# Antibody Fv mutants against a streptococcal bacteriocin immunity protein

Target, a bacteriocin immunity protein from Streptococcus: MDYSTIIDQLYNALLDKEVAGQPELYGICLQAKKELEQKEPENLVFTRFSRSLSWYLVCHKYQAPKSIIELAMAVEKIAQEYRSQVAWSQLLGSLFSRGRN

Starting Fv (residues prefixed H: or L:, target residues unprefixed, each chain numbered sequentially): VH: QVQLQESGPGLVKPSETLSLTCTVSGGSIKMLFTLLGWIRQPPGKGLEWIGSIPAVEITDYNPSLKSRVTISVDTSKNQFSLKMNSMTAADTAVYYCARERPVPGSNSSYSVIALFDYWGQGTLVTVSS VL: QSALTQPPSVSGAPGQRVAISCTGSSANTDSGRDVHWYQQLPRTAPKLLIYGNSKRPSGVPDRFSGSQSGTSASLVITGLQPEDEADYFCQSTEPDPWDRVFGTGTKVTVL

Modelled complex:
């Protein structure tokens, strides 16, 4: 999996003034950047990032800065490619079965 | 490719509850940027959005229908459903299910617009005694 | 709540250009409102034709184009063909409370 494009998009989102004005979004993006700097595996970094960002987007009716929407779309595309190699239904079932309010 | 198919009764008596199911094939509905929507079209008239649901089941309803409508999803069957109570002759329409996608708007602010990129064939629901 | 108003019908001969307006959406005054367009052939389901004002999905001929100016959007069909005879609907989304709103519909007749 090549994460170079979404890493660039993540760093650009951290520079977006509209993201900086949303502490929860900024925090989600910043955590992923920190994990990358700590040399954590990129697939795990973006799996955790996708879960946090997905919950934010659903709770806010997909109202977020354009840079965030584009980043989330790119991360979902990578996640689909990963799922075709792994039993995605098990992973997704775990995410949704936690019953976040 | 994604395909949607509506199923349910074509005839409903006044005051009864409509119950429709939409089955999605060719792709999972368990995706962040995928919602499922219900739209209806009275004979000879335009399109009316009834409501939409993402896989997380935080539903949006048309305000004029909200008190009568329940939309739900069963991701294990790749299905979603519509229930609409207190049916009247004015509710006679073709009912469509459709895949809904939020996409970025043309400006850089908080602008996300929803489109319906795949539609079922529609099912005529007649409300008659 | 907001209605999107379209002319009830437009017509043209084969090869001509027709335009359909979509007006009356309340949108941010600085950018206008993004609209999508659907083609509904007789006795069929609607099909996405144009999205984000002007983008064409794969498989849609380039004789279909869209644009937006202010609170009005336009769908243009050039080189009109008999198979273009259909109903055309615009659609937009209110940002709060995120209502999906369809236009009143336009019947295109090919003379």
């Amino acid at each position: 999996m090549d994460y170079s494009t979404i890493i660039d998009q993540l760093y650009n989102a951290l520079l977006d003034k509209e993201v900086a004005g949303q502490p929860e979004l900024y925090g989600i993006c910043l955590q992923a950047k920190k994990e990358l700097e700590q040399k954590e595996p990129e697939n795990l970094v973006f799996t955790r990032f996708s879960r946090s960002l997905s919950w934010y987007l659903v709770c806010h009716k997909y109202q977020a800065p354009k840079s965030i929407i584009e980043l989330a779309m790119a991360v979902e595309k990578i996640a689909q490619e990963y799922r075709s190699q792994v039993a995605w239904s098990q992973l997704l079932g775990s995410l949704f079965s936690r019953g976040r309010n | 490719q994604v395909q949607l198919q509506e199923s349910g009764p074509g005839l409903v008596k006044p005051s009864e509850t409509l119950s429709l199911t939409c089955t999605v094939s060719g792709g999972s509905i368990k995706m962040l940027f995928t919602l499922l929507g219900w739209i209806r079209q009275p004979p000879g008239k335009g399109l009316e959005w009834i409501g939409s649901i993402p896989a997380v089941e935080i539903t949006d309803y048309n305000p004029s229908l909200k008190s009568r409508v329940t939309i739900s999803v069963d991701t294990s069957k790749n299905q979603f459903s519509l229930k609409m109570n207190s049916m009247t002759a004015a509710d006679t329409a073709v009912y469509y299910c459709a895949r809904e996608r939020p996409v970025p708007g043309s400006n850089s602010s908080y602008s996300v617009i929803a489109l319906f990129d795949y539609w079922g064939q529609g099912t005529l629901v007649t409300v008659s005694s | 709540q907001s209605a999107l108003t379209q002319p009830p019908s437009v017509s043209g001969a084969p090869g001509q250009r027709v335009a359909i307006s979509c007006t009356g959406s309340s949108a941010n005054t600085d950018s206008g409102r993004d609209v999508h367009w659907y083609q509904q052939l007789p006795r069929t389901a609607p099909k996405l034709l144009i999205y984000g004002n002007s983008k064409r999905p794969s498989g849609v001929p380039d004789r279909f184009s869209g644009s937006q100016s202010g609170t009005s959007a336009s769908l243009v069909i050039t080189g009109l063909q008999p198979e273009d005879e259909a109903d055309y609907f615009c659609q937009s989304t209110e940002p709060d409370p995120w209502d999906r709103v369809f236009g009143t519909g336009t019947k295109v007749t090919v003379l």

All structures and binding effects here came from computation, and none was measured.

## The CDR loops and the target's K61–P65 loop

The first mutant combined H:G105→K and H:Y110→T in CDR-H3. The starting design, which served as the template, had no reliable placement on the target, so neither old residue had known partners. With these mutations, the complex was predicted to form about as readily as before. H:T110 made a backbone hydrogen bond with A64 and lay against P65, while H:K105 found no lasting partner. These contacts brought no clear advantage, and the template was unchanged.

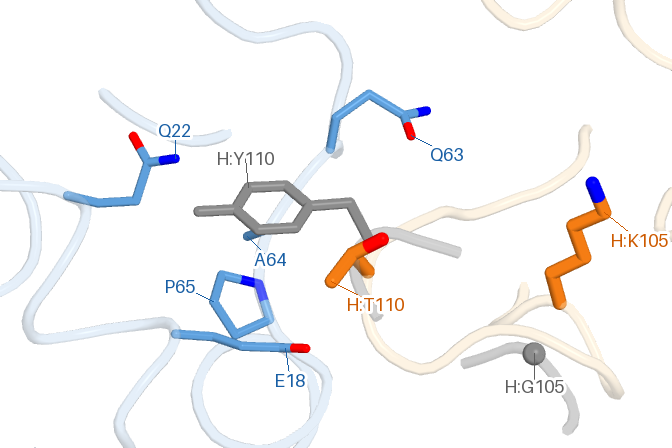
H:Y110→T and H:G105→K near target E18, Q22, Q63, A64 and P65, with old side chains gray, new ones orange and target residues blue. Here and below, any dashes link polar atoms that lie close in one sampled model; the text goes by what most predictions agree on, which may be fewer bonds.

H:L32→N in CDR-H1 came with H:S111→N and H:V112→F in CDR-H3, again at positions without assignable contacts. The thing to know about this trio is that it weakened the predicted interaction. The mutant's placement was also uncertain, leaving no structural explanation, and it was set aside.

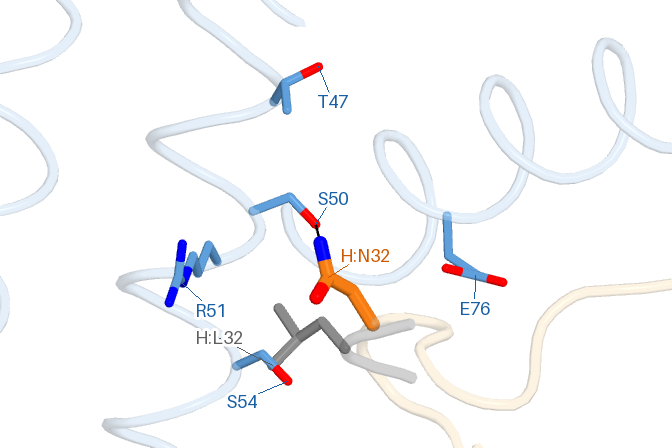
H:L32→N near target T47, S50, R51, S54 and E76, with the old binder overlaid on the new pose.

L:W98→H replaced a CDR-L3 tryptophan whose partners were likewise unknown. This variant was dropped, as it was predicted to bind worse. Histidine is smaller and more polar, but without a trustworthy complex the cause remained open.

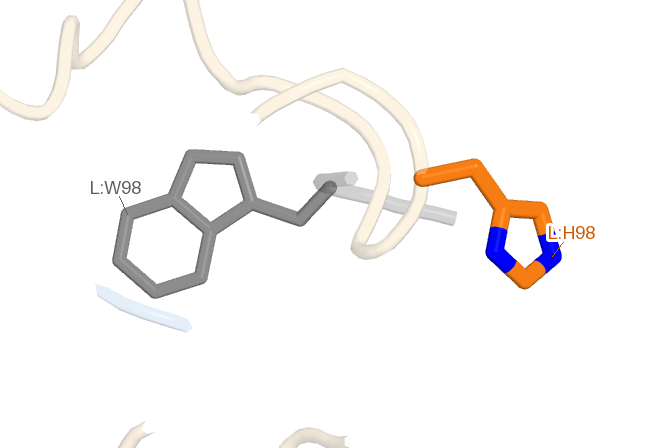
L:W98→H, with the old binder overlaid on the new pose and no target residue near enough to draw.

H:A55→P changed a CDR-H2 alanine, also without established contacts. Once it was made, predicted recognition of the target improved, and the mutant became the template. The Fv now had a defined placement, although H:P55 only grazed Y62 and F96. Proline restricts the backbone, so it may have helped by shaping the loop.

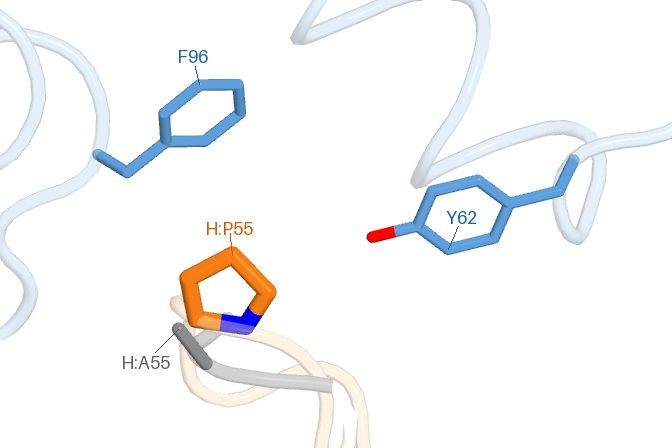
H:A55→P beside target Y62 and F96.

H:L32→S was paired with H:S109→H. The leucine had rested against S54 and Y62, its backbone hydrogen-bonding to Y62 and E76, while the serine had shared a backbone hydrogen bond with K66. Engineered into the template, these mutations greatly loosened predicted binding and were discarded. The Fv no longer docked convincingly. Losing the leucine's nonpolar bulk was a plausible cause, though the histidine could also have contributed.

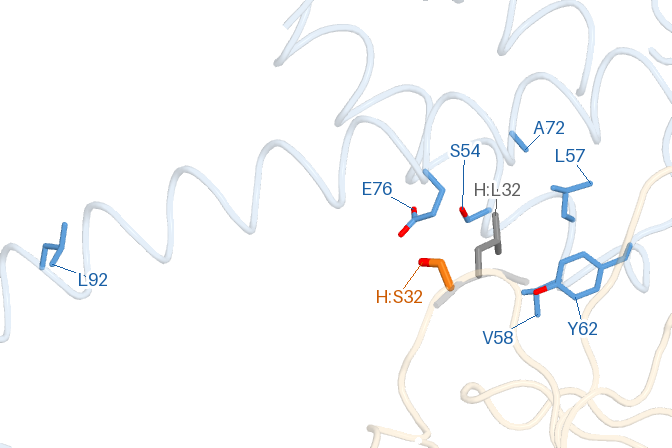
H:L32→S among target S54, L57, V58, Y62, A72, E76 and L92.

H:P102→L and H:S111→R both altered CDR-H3, where the proline had lain against Y62 and the serine had brushed Q63 and A64. The mutant was classed as affinity-enhancing in the prediction and became the template. H:L102 still met Y62, H:R111 remained a marginal contact, and H:P104 lost its hold on I69. Leucine may have suited the tyrosine ring better, but the contacts did not explain the gain.

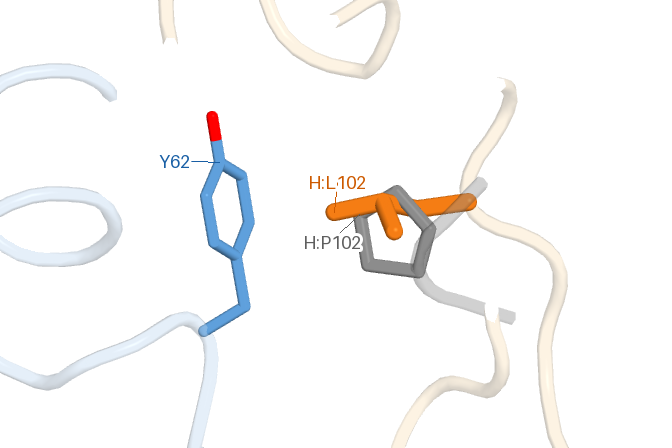
H:P102→L next to target Y62.

H:T59→P and H:Y110→R replaced a CDR-H2 threonine that had skimmed K61 and a tyrosine that had leaned on A64. When the binder underwent both, the complex was predicted to form more readily, so both were carried forward. The Fv shifted on the target, yet neither new residue held a consistent contact. The benefit may have come from the repositioning, and could not be assigned to either mutation.

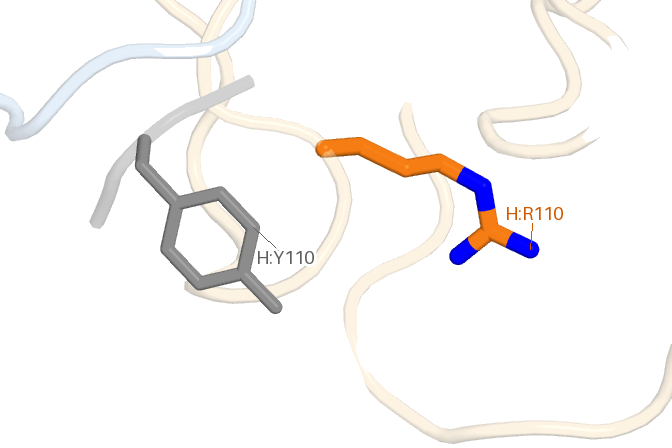
H:Y110→R, with the old binder overlaid on the new pose and no target residue within drawing range.

## Y62 and the neighboring helices

H:L35→N in CDR-H1 was combined with H:V112→F. Both old residues had touched Y62, and the valine had also reached I69. What mattered about this pair was that it strengthened the predicted interaction, making it the new template. H:N35 hydrogen-bonded to Y62. H:F112 packed against L57, Y62, I69, A72 and M73 and formed a backbone hydrogen bond with Y62.

The Fv shifted again: H:L32 left S54 and Y62 for S50 and E76, and H:F33 gained E76. The phenylalanine at H:112 probably filled the nonpolar patch between the helices better than valine had. However, it had also appeared in the unsuccessful triple mutant, so its value may have depended on the accompanying residues.

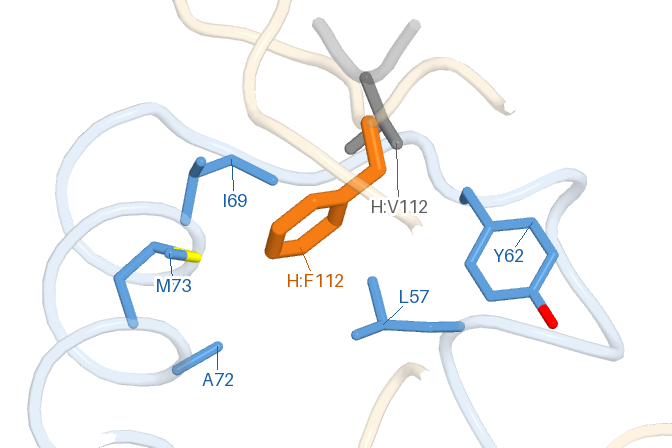
H:V112→F among target L57, Y62, I69, A72 and M73.

H:L32→I and H:R111→K were conservative changes to residues that had contacted S50 and E76, and Q63, respectively. The variant showed little predicted gain or loss, and the template stayed. H:I32 kept S50 and made a backbone hydrogen bond to E76, while H:K111 kept Q63. The H:R101 salt bridge with E76 and a renewed H:P104 contact with I69 disappeared. Similar side chains seemed acceptable at both positions.

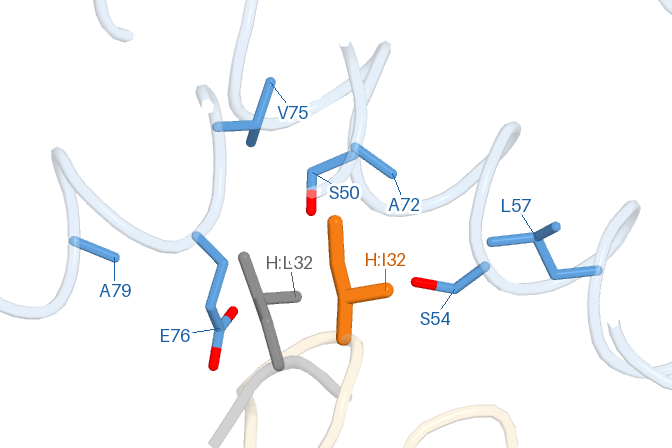
H:L32→I among target S50, S54, L57, A72, V75, E76 and A79.

## CDR-H2 at W55 and V58

H:V56→I and H:I58→K changed two residues that had both rested on W55 and V58. With these in place, predicted recognition continued essentially unaltered, and neither was adopted. Both kept their partners, with H:I56 adding S54 and H:K58 adding C59. Elsewhere, H:M31 reached Q80 and H:F33 reached M73. Lysine's hydrocarbon stem probably stood in for isoleucine, but the extra contacts did not translate into a better design.

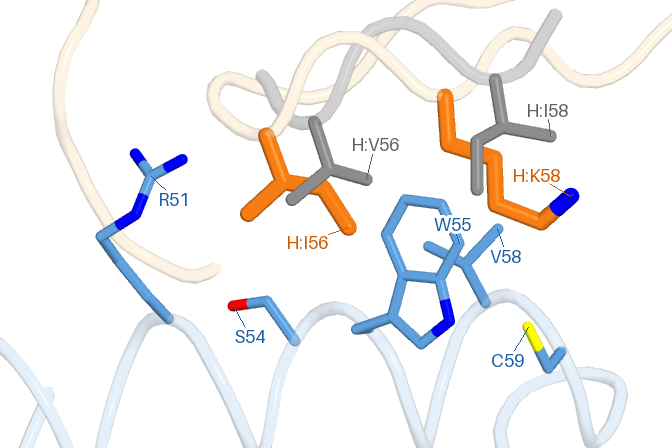
H:V56→I and H:I58→K beside target R51, S54, W55, V58 and C59.

H:V56→A shortened that same valine on W55 and V58, while H:S109→R replaced a serine lying against K66. Introduced into the template, the mutations loosened predicted binding and were not kept. H:A56 retained only W55, and H:R109 made glancing contact with K66 and I69. Reduced nonpolar coverage could have been responsible, as could a positive charge placed near K66.

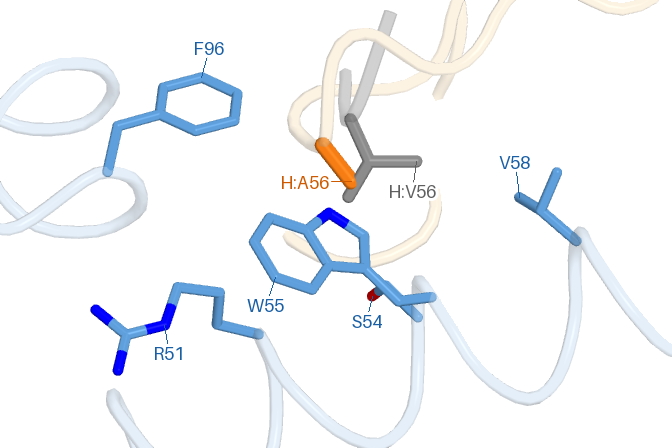
H:V56→A near target R51, S54, W55, V58 and F96.

## E18 and the K66–R83 helix

H:P104→L accompanied the reversion H:R110→Y. The proline had packed against I69 and M73. The arginine by now had a salt bridge with E18, along with a backbone hydrogen bond to A64. This mutant was classed as strongly affinity-reducing in the prediction and was rejected.

H:Y110 kept the backbone bond and touched K66 and I69, but lost the salt bridge, while H:L104 only skimmed the proline's partners. CDR-H1 contacts rearranged, and the H:R101 salt bridge with E76 broke. Losing the charge pair with E18, the proline's fit, or both probably explained the decline.

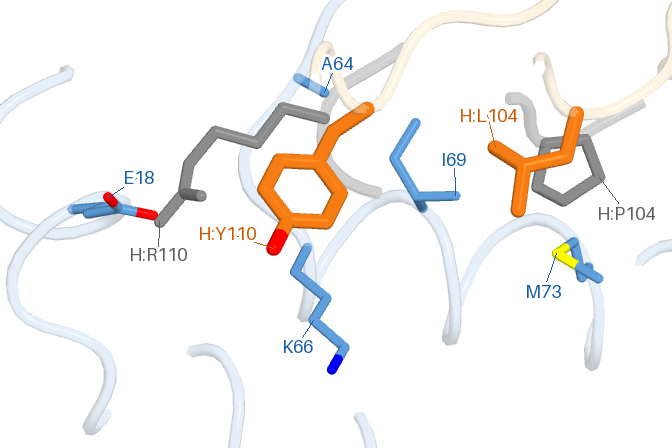
H:R110→Y and H:P104→L with target E18, A64, K66, I69 and M73.

H:L32→E and H:L102→D put acids in place of two leucines, one against S50 and E76 and the other against Y62. With both changes, the complex was predicted to form far less readily, and the template was retained. No dependable binding mode remained. Burying carboxylates is costly, and H:E32 may also have been repelled by E76.

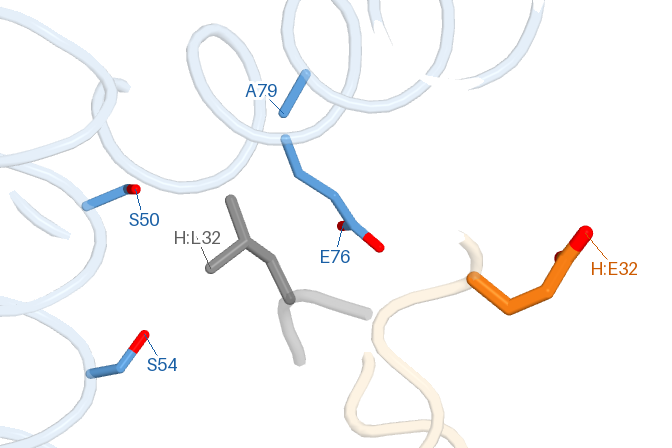
H:L32→E near target S50, S54, E76 and A79, with the mutant overlaid on the earlier design's pose.

H:F33→L, H:D60→N and L:W98→F were made together. The CDR-H1 phenylalanine had touched L57, A72 and E76, the CDR-H2 aspartate had lacked a stable partner, and the tryptophan had lain against K61 and Y62. The point to note was that this set strengthened the predicted interaction, and it became the template.

H:L33 met A72, M73 and E76, with a backbone hydrogen bond to E76. L:F98 kept the tryptophan's partners, and H:N60 stayed unengaged. H:M31 gained E76 and A79 and H:S28 reached R83, while H:L32 stopped packing against E76 and H:I58 lost V58. The smaller leucine may have let CDR-H1 settle along the helix, though no mutant isolated its effect.

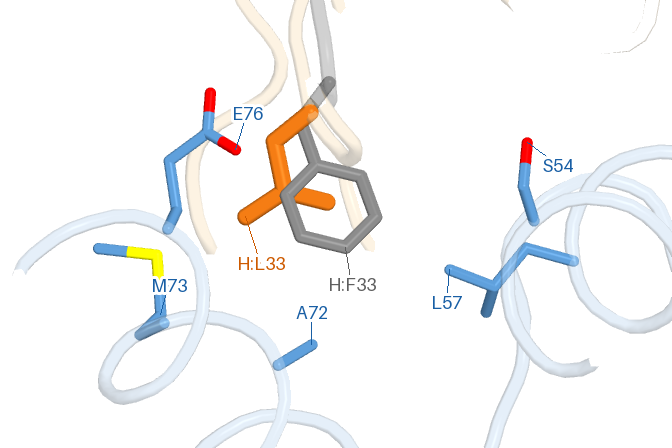
H:F33→L among target S54, L57, A72, M73 and E76.

## The assembled interface

That template was the best design overall, with a confidently modelled interface and far better predicted binding than the start. It carried H:F33→L, H:L35→N, H:A55→P, H:T59→P, H:D60→N, H:P102→L, H:Y110→R, H:S111→R, H:V112→F and L:W98→F.

Its sequence: VH: QVQLQESGPGLVKPSETLSLTCTVSGGSIKMLLTNLGWIRQPPGKGLEWIGSIPPVEIPNYNPSLKSRVTISVDTSKNQFSLKMNSMTAADTAVYYCARERLVPGSNSSRRFIALFDYWGQGTLVTVSS VL: QSALTQPPSVSGAPGQRVAISCTGSSANTDSGRDVHWYQQLPRTAPKLLIYGNSKRPSGVPDRFSGSQSGTSASLVITGLQPEDEADYFCQSTEPDPFDRVFGTGTKVTVL

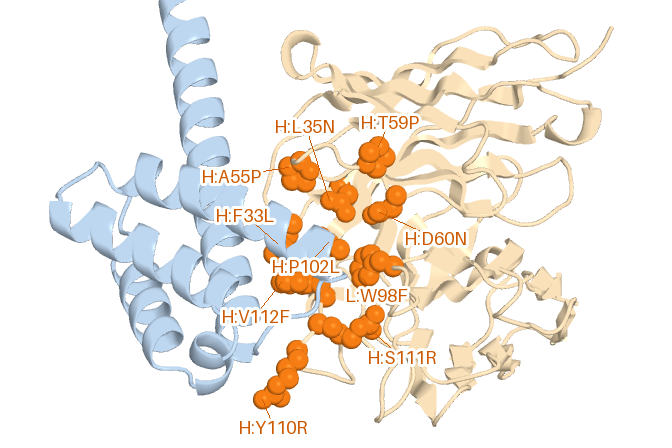
The whole final complex, with the target pale blue, the binder pale orange and side chains that differ from the start as orange spheres.

The predictions favored nonpolar coverage of the two helices, with an aromatic H:112 on L57, Y62, I69, A72 and M73 and aliphatic residues at H:31, H:32 and H:33. They also favored surrounding Y62 with leucine at H:102, phenylalanine at L:98 and a hydrogen-bonding asparagine at H:35. Valine or isoleucine suited H:56 against W55, and the better designs kept proline at H:55 and H:104.

The preferred polar contacts were salt bridges from H:R110 to E18 and L:D96 to K61, hydrogen bonds from CDR-H1 to E76, and CDR-H3 backbone bonds to Y62 and A64. The predictions disfavored polar or acidic residues at H:32, acid at H:102, alanine at H:56, larger side chains at H:109, and leucine at H:104 with tyrosine at H:110. Each of those cautions came from combined mutations, so none established the cost of a single change.